User: The target is a four helix bundle protein from Betaproteobacteria.

Target sequence: MAIHTQLPIHKTGSELLGLVARIHAQMPRGYKRSVGDKIIGHCSEMLDLMALANATKNEQRAKHIQDILKHNRAATVWLRVGFDLRAVSTEPWSKSIQMLDNVGKQASGWLNKTREKAPAA

Starting binder: SDEEEDDIIEVIIIIPLIGALIDLAIDDGKKYIKLADDDDDDDDDDKKKKDLIQYIIDDIKEIRELLDRLEELLKKLA

The two are predicted to dock like this:
């Protein structure tokens, strides 16, 4: 019925991916392949997992959402590394962290809801 | 050399990466303590606490691997 691109979490994730692509483009050469690729990779994985979570349910959905949260945490770490190394400017760093926090809160709520409906004894 | 320069860049990156993982583990520990002090929601709180412990365990494993890699790189550059 509903496709994943209509999910609010996916819309936020897509906007985040656009922002981190601009961060990558503006990174110093020495940090693009090391730090930049890590950031984009984790954000891209979150989008793929949102589609998988939408297409599955119960334990499979919960597993995919937990993986979204793992990538969310990893992207936060790598953006912090980029900021500490002055490879990411304050404004795009702050905005990307805010978007990651937003995605993380949505994923946590989605996980809680998925666990409430799980068939358990 | 180009290989030596890449190794130096990796050392420069690994150090703040370890720091960021430690900070993340500390934040998760603080969240765990807050959940342990709140006795209202047992089942949902138990699942969140297990998730936080697993996050910390995963971070420690990654830190250990990064420390091993850092030692390897520094020996190579010596």
């Amino acid at each position: 019925m509903a496709i994943h691109t209509q999910l609010p979490i996916h819309k936020t994730g897509s906007e985040l991916l656009g922002l981190v692509a601009r961060i990558h483009a503006q990174m110093p050469r020495g940090y693009k392949r090391s730090v930049g690729d890590k950031i984009i990779g984790h954000c891209s994985e979150m989008l793929d997992l949102m589609a998988l979570a939408n297409a599955t349910k119960n334990e499979q959905r919960a597993k995919h959402i937990q993986d979204i949260l793992k990538h969310n945490r990893a992207a936060t770490v790598w953006l912090r590394v980029g900021f500490d190394l002055r490879a990411v400017s304050t404004e795009p760093w702050s905005k990307s962290i805010q978007m990651l926090d937003n995605v993380g809160k949505q994923a946590s709520g989605w996980l809680n809801k998925t666990r409430e409906k799980a068939p358990a004894a | 050399s180009d290989e030596e320069e890449d190794d130096i860049i990796e050392v420069i990156i690994i150090i703040p990466l370890i720091g960021a993982l430690i900070d993340l583990a500390i934040d998760d520990g603080k969240k765990y303590i807050k959940l342990a002090d709140d006795d209202d929601d047992d089942d949902d709180d138990d699942k969140k606490k297990k998730d936080l412990i697993q996050y910390i365990i995963d971070d420690i494993k990654e830190i250990r691997e990064l420390l091993d890699r850092l030692e390897e790189l520094l020996k190579k550059l010596a």

Expert: All structures and binding effects here are predictions from modelled interfaces, not measurements.

User: What happens with binder proline 16 to leucine and leucine 24 to methionine?

Expert: In the binder's first helix, Pro16 rests on target Leu85 and Leu24 on target Arg73. The candidate ranks far higher and becomes the reference. Leu16 also reaches target Val81 and Asp84, and Met24 adds Thr76 and Val77. Broader packing probably helps, though the credit cannot be divided.

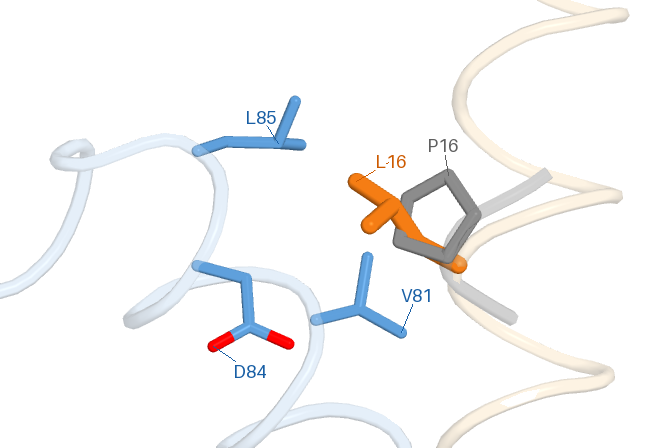
Proline 16 to leucine beside target Val81, Asp84 and Leu85, with the old side chain gray, the new one orange and target residues blue. In every panel, a dashed line is a polar contact in that particular model; the discussion ignores those that don't recur across predictions.

User: And leucine 17 to tyrosine?

Expert: Leu17 lies against target Trp78 and Val81. Predicted affinity is much lower. Tyrosine keeps both and adds Val77, but its bulky ring and polar hydroxyl may fit this hydrophobic patch poorly.

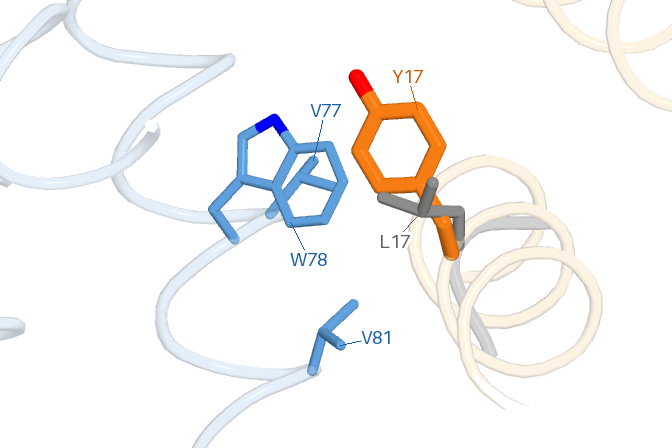
Leucine 17 to tyrosine, with target Val77, Trp78 and Val81.

User: What about aspartate 44 to glutamine with tyrosine 55 to tryptophan?

Expert: In the binder's second helix, Asp44 hydrogen-bonds to target Asn112, and Tyr55 leans on target Arg73. The pair is predicted to strengthen binding and is carried forward. Gln44 packs against Asn112 and bonds to its backbone, while Trp55 extends to target Leu69. The larger ring may help, as may removing a negative charge near target Glu116.

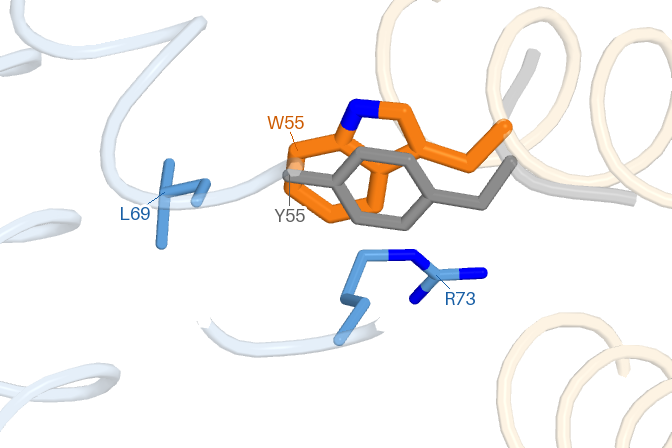
Tyrosine 55 to tryptophan, with target Leu69 and Arg73.

User: How does leucine 16 to methionine fare?

Expert: Leu16 covers target Val81, Asp84 and Leu85. This candidate ranks worse. Methionine meets the same residues, so the contacts offer no explanation; its flexible chain may cost more to hold still.

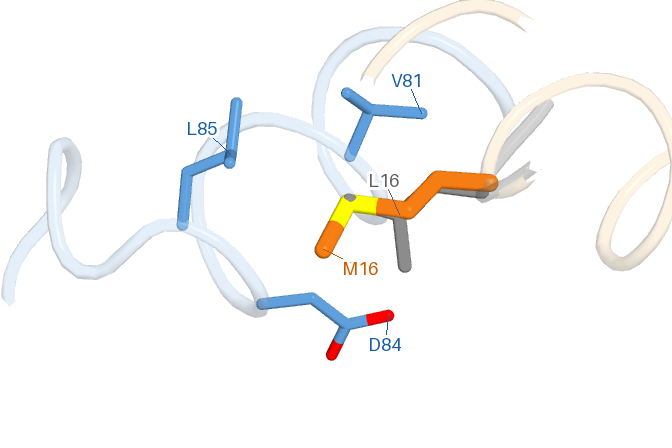
Leucine 16 to methionine, with target Val81, Asp84 and Leu85.

User: Leucine 17 to serine, plus aspartate 59 to lysine?

Expert: Leu17 sits on target Trp78 and Val81, and Asp59 forms a salt bridge with target Arg73. The combination is predicted to be very damaging, and no reliable bound arrangement emerges. Serine gives up hydrophobic bulk and lysine may repel Arg73; either could be responsible.

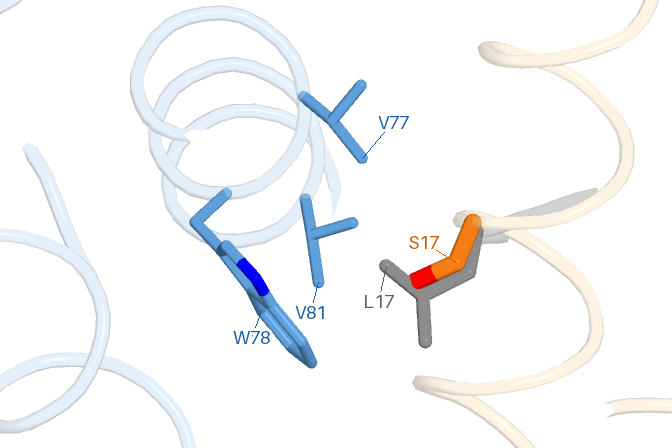
Leucine 17 to serine, with target Val77, Trp78 and Val81.

User: What does isoleucine 13 to lysine do?

Expert: Ile13, in the first helix, nestles against target Trp78. The replacement is predicted to weaken binding greatly. The binder's placement becomes uncertain, plausibly because a charge is costly to bury on this nonpolar surface.

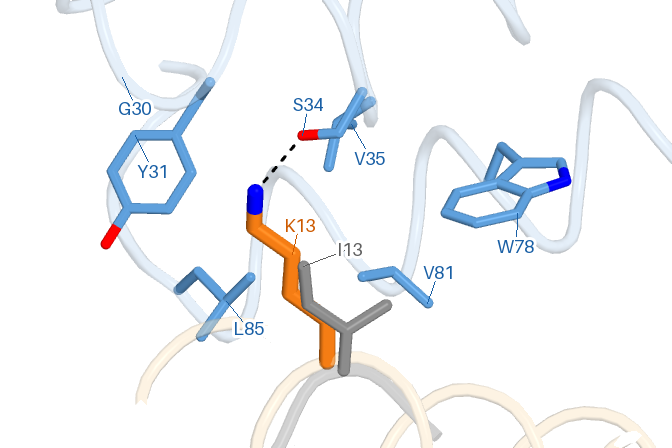
Isoleucine 13 to lysine, with target residues including Val35, Trp78 and Val81.

User: And isoleucine 13 to methionine with leucine 21 to isoleucine?

Expert: Ile13 contacts target Trp78, while Leu21 only grazes target Val77. The candidate ranks far lower. Met13 still meets Trp78 and Ile21 packs against Val77, but binder Met24 loses target Thr76. That seems little for such a drop, so side-chain shape may matter at either position.

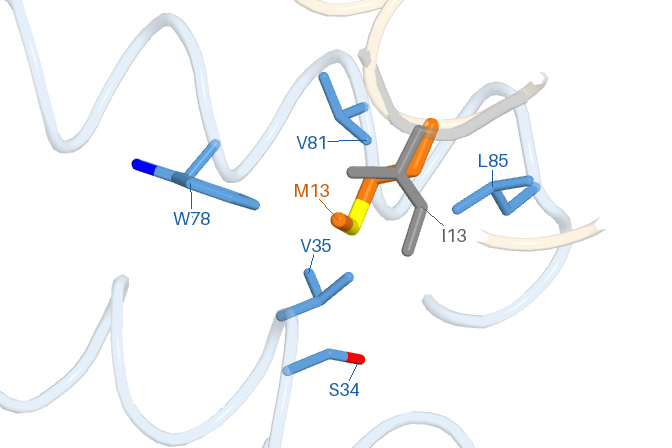
Isoleucine 13 to methionine, with target residues including Val35, Trp78 and Val81.

User: What about glutamine 44 to asparagine?

Expert: Gln44 lies against target Asn112 and bonds to its backbone. The replacement is predicted to be tolerated, ranking about level, and the reference stays. Asn44 instead touches and hydrogen-bonds to target Glu116, apparently an even trade.

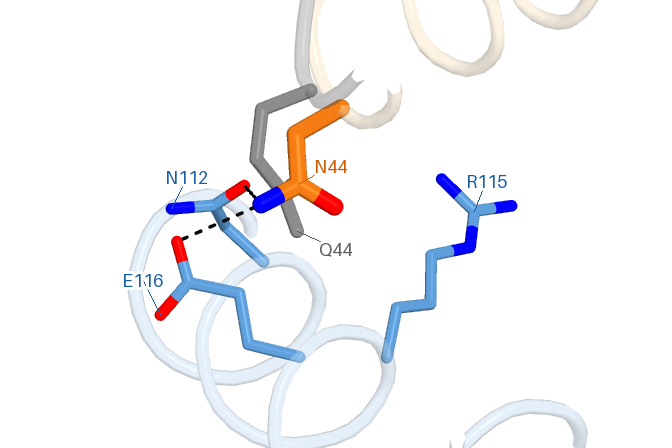
Glutamine 44 to asparagine, with target Asn112, Arg115 and Glu116.

User: Methionine 24 to leucine, together with glutamine 44 to glutamate?

Expert: Met24 spans target Arg73, Thr76 and Val77, and Gln44 engages Asn112. Predicted affinity is lower. Leu24 retains only Arg73, while Glu44 still bonds to Asn112 but brings negative charge near target Glu116. Both could contribute.

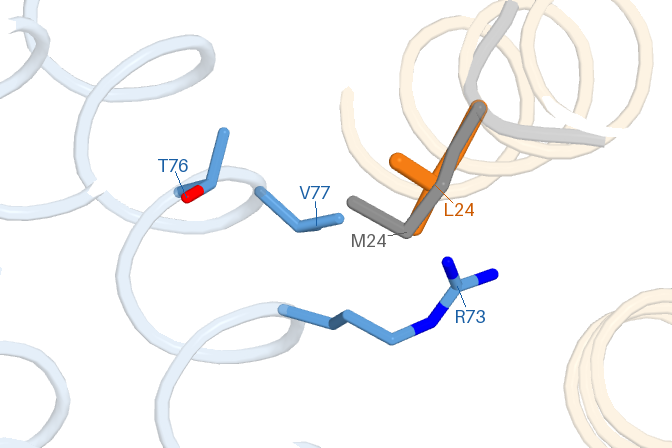
Methionine 24 to leucine, with target Arg73, Thr76 and Val77.

User: How about isoleucine 12 to serine?

Expert: Ile12 just brushes target Leu85. Predicted affinity is essentially unchanged, and the reference stands. Serine makes no lasting contact, suggesting that this peripheral position contributes little.

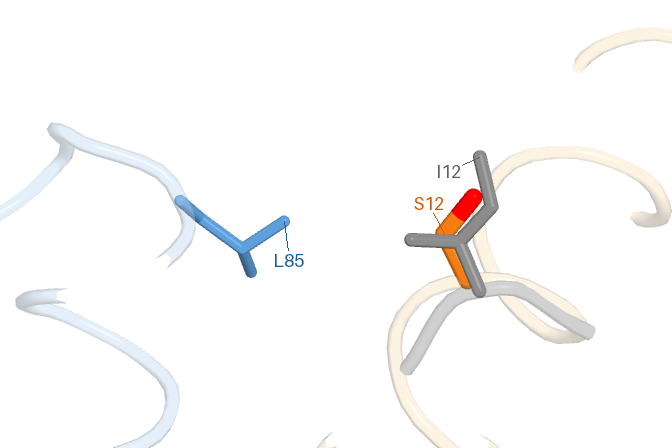
Isoleucine 12 to serine, with target Leu85.

User: And leucine 17 to asparagine with aspartate 28 to serine?

Expert: Leu17 contacts target Trp78 and Val81; Asp28 pairs with the charge of target Arg73. This candidate ranks much worse. Asn17 keeps only Trp78, and Ser28 offers Arg73 a hydrogen bond in place of the salt bridge. Both the hydrophobic packing and the charge attraction are probably poorer.

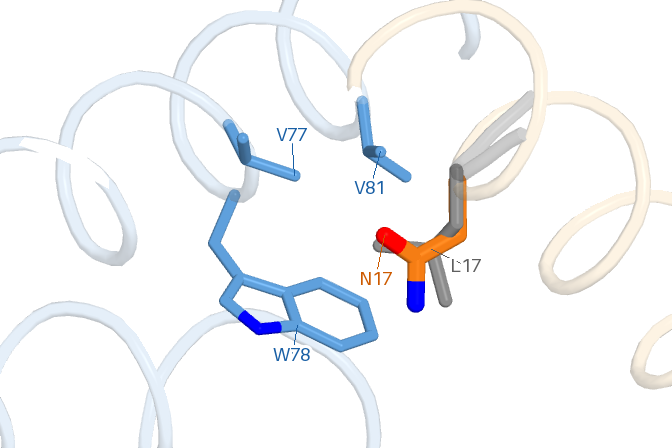
Leucine 17 to asparagine, with target Val77, Trp78 and Val81.

User: What follows from isoleucine 13 to valine and alanine 20 to threonine?

Expert: Ile13 rests on target Trp78, and Ala20 on target Val77 and Arg80. Together they are predicted to weaken binding sharply. Those contacts persist, while binder Ile9 gains target Tyr31 and binder Met24 loses target Thr76. Valine may underfill its space or threonine may crowd its own, but the contacts cannot settle it.

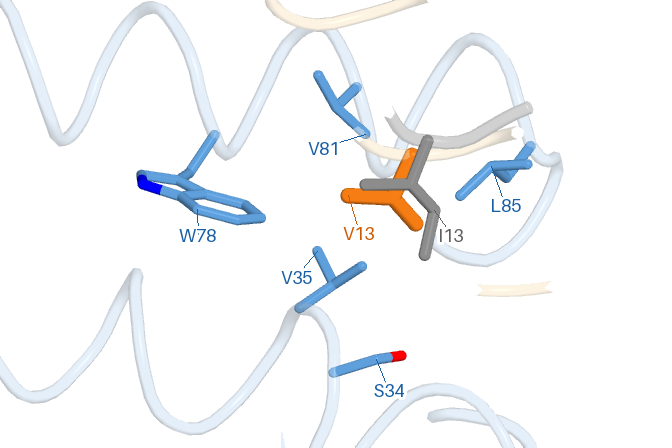
Isoleucine 13 to valine, with target residues including Val35, Trp78 and Val81.

User: Lysine 47 to asparagine?

Expert: Lys47, in the second helix, lies alongside target Arg115. The replacement is predicted to be advantageous, giving a new reference. Asparagine keeps that contact, so the likely gain is relief of repulsion between positive charges.

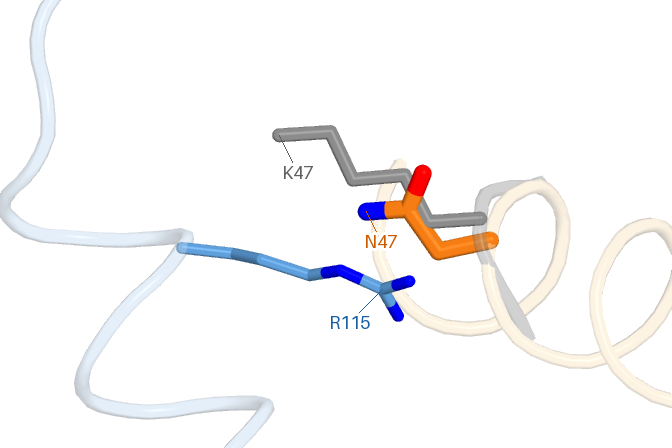
Lysine 47 to asparagine, with target Arg115.

User: What about leucine 17 to arginine and tryptophan 55 to glycine?

Expert: Leu17 meets target Trp78 and Val81, and Trp55 covers target Leu69 and Arg73. Predicted affinity is far lower. Arg17 keeps its neighbours and adds Val77, placing a charge among hydrophobic residues. Gly55 hardly reaches Arg73, and binder Gln44 loses its backbone bond to Asn112. Buried charge and lost packing could both hurt.

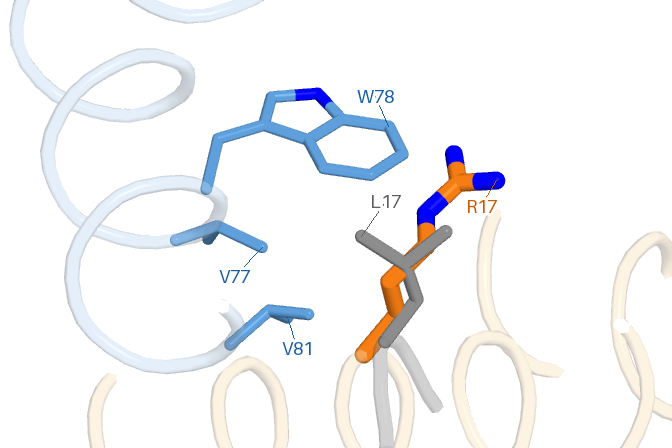
Leucine 17 to arginine, with target Val77, Trp78 and Val81.

User: And aspartate 59 to serine with arginine 64 to isoleucine?

Expert: Asp59 has a salt bridge to target Arg73, while Arg64 has no regular partner on the target. The candidate ranks higher and takes over as the reference. Ser59 only skims Arg73 and Ile64 stays clear of the target, so the contacts leave the gain unexplained. That salt bridge appears dispensable here.

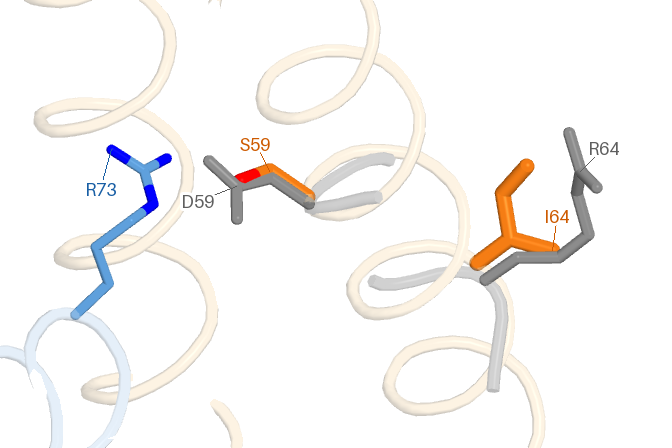
Aspartate 59 to serine and arginine 64 to isoleucine, with target Arg73.

User: How do aspartate 51 to asparagine and aspartate 58 to asparagine compare?

Expert: Asp51 forms a salt bridge with target Arg115, and Asp58 grazes target Lys70. The pair is predicted to be damaging. Asn51 scarcely meets Arg115, Asn58 has no steady contact, and binder Gln44 and Asn47 lose their partners. Binder Met24 gains target Thr76 and Trp55 gains Lys70, but this probably cannot offset the lost charge attraction.

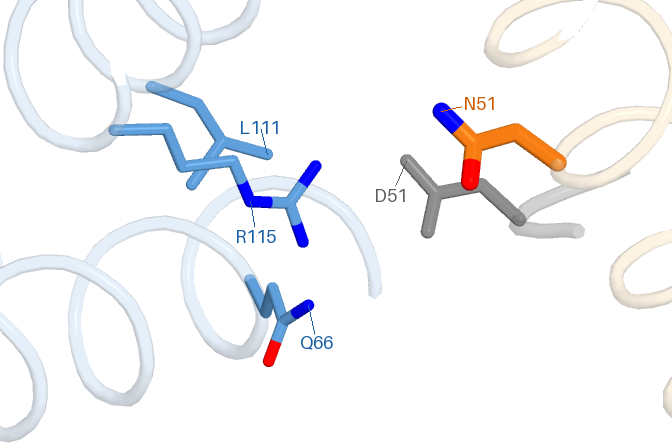
Aspartate 51 to asparagine, with target Gln66, Leu111 and Arg115.

User: Glycine 19 to methionine, with tryptophan 55 to phenylalanine?

Expert: Gly19 is only lightly in touch with target Arg80, and Trp55 lies on target Leu69 and Arg73. The candidate ranks about the same, leaving the reference in place. Met19 finds no stable partner, while Phe55 preserves both contacts, so a smaller ring may suffice.

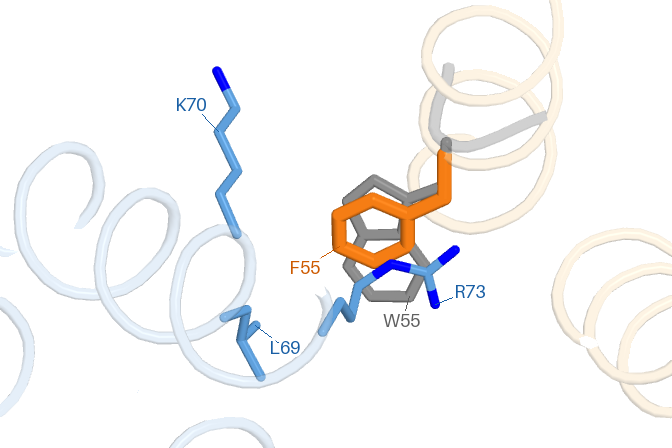
Tryptophan 55 to phenylalanine, with target Leu69, Lys70 and Arg73.

User: What about leucine 16 to isoleucine and asparagine 47 to lysine?

Expert: Leu16 sits against target Val81, Asp84 and Leu85, and Asn47 against Arg115. This candidate ranks lower. All those contacts remain, and binder Asp51 gains a hydrogen bond to target Gln66. Restoring positive charge beside Arg115 could explain the decline, so isoleucine's own effect is unclear.

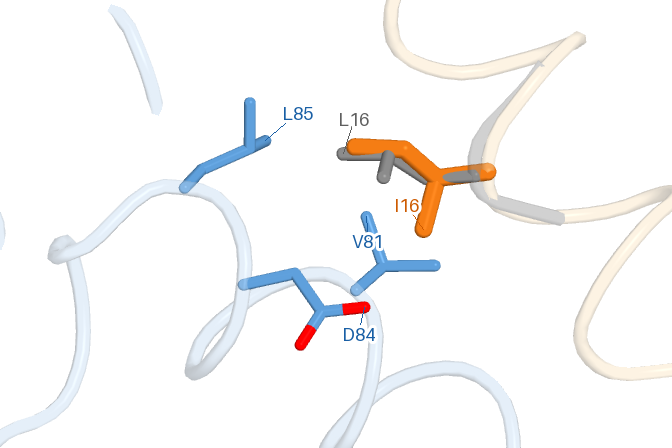
Leucine 16 to isoleucine, with target Val81, Asp84 and Leu85.

User: And aspartate 28 to tyrosine with glutamine 44 to tyrosine?

Expert: Asp28 is salt-bridged to target Arg73, and Gln44 bonds to the backbone of target Asn112. These replacements are predicted to weaken binding. Each tyrosine lies against the old partner without the polar interaction, and packing alone seems a poor substitute.

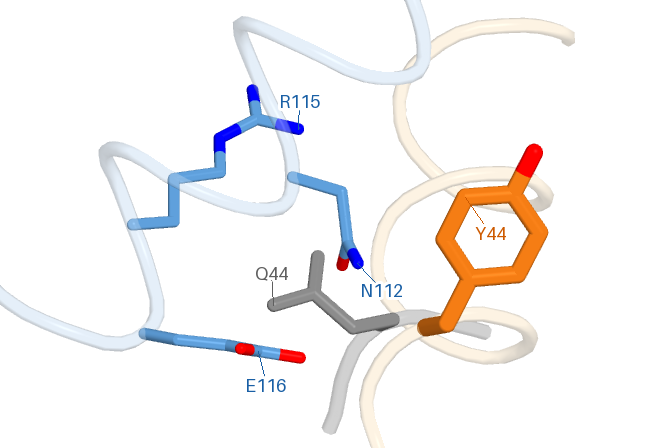
Glutamine 44 to tyrosine, with target Asn112, Arg115 and Glu116.

User: Which design comes out best, and what does this target want?

Expert: The best is the current reference, carrying Leu16, Met24, Gln44, Asn47, Trp55, Ser59 and Ile64. It ranks far higher than the start, with a confidently predicted interface.

Final binder: SDEEEDDIIEVIIIILLIGALIDMAIDDGKKYIKLADDDDDDDQDDNKKKDLIQWIIDSIKEIIELLDRLEELLKKLA

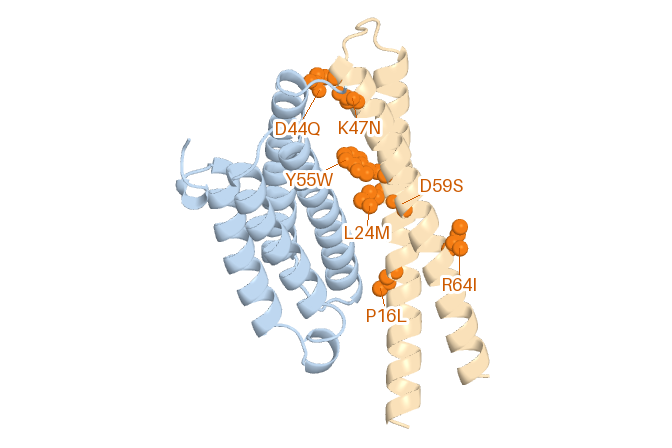
The whole final complex, with the target pale blue, the binder pale orange and side chains that differ from the start as orange spheres.

The predictions favor closely fitted aliphatic side chains along the binder's first helix: Ile13 against target Val35 and Trp78, Leu17 against Trp78 and Val81, and Leu16 across Val81, Asp84 and Leu85. Small Ala20 and longer Met24 continue this surface over target Val77, and an aromatic ring at binder position 55 covers target Leu69 and Arg73.

Around that core, they favor binder Asp23, Asp28 and Asp51 opposite target Arg80, Arg73 and Arg115 respectively, although Asp23 is never varied and the others change only in pairs. Neutral amides suit binder positions 44 and 47. They disfavor lysine at 13 or 47, methionine at 16 and tyrosine at 17. Every candidate altering Ile13 or Leu17 ranks far lower, so those are the residues to preserve first.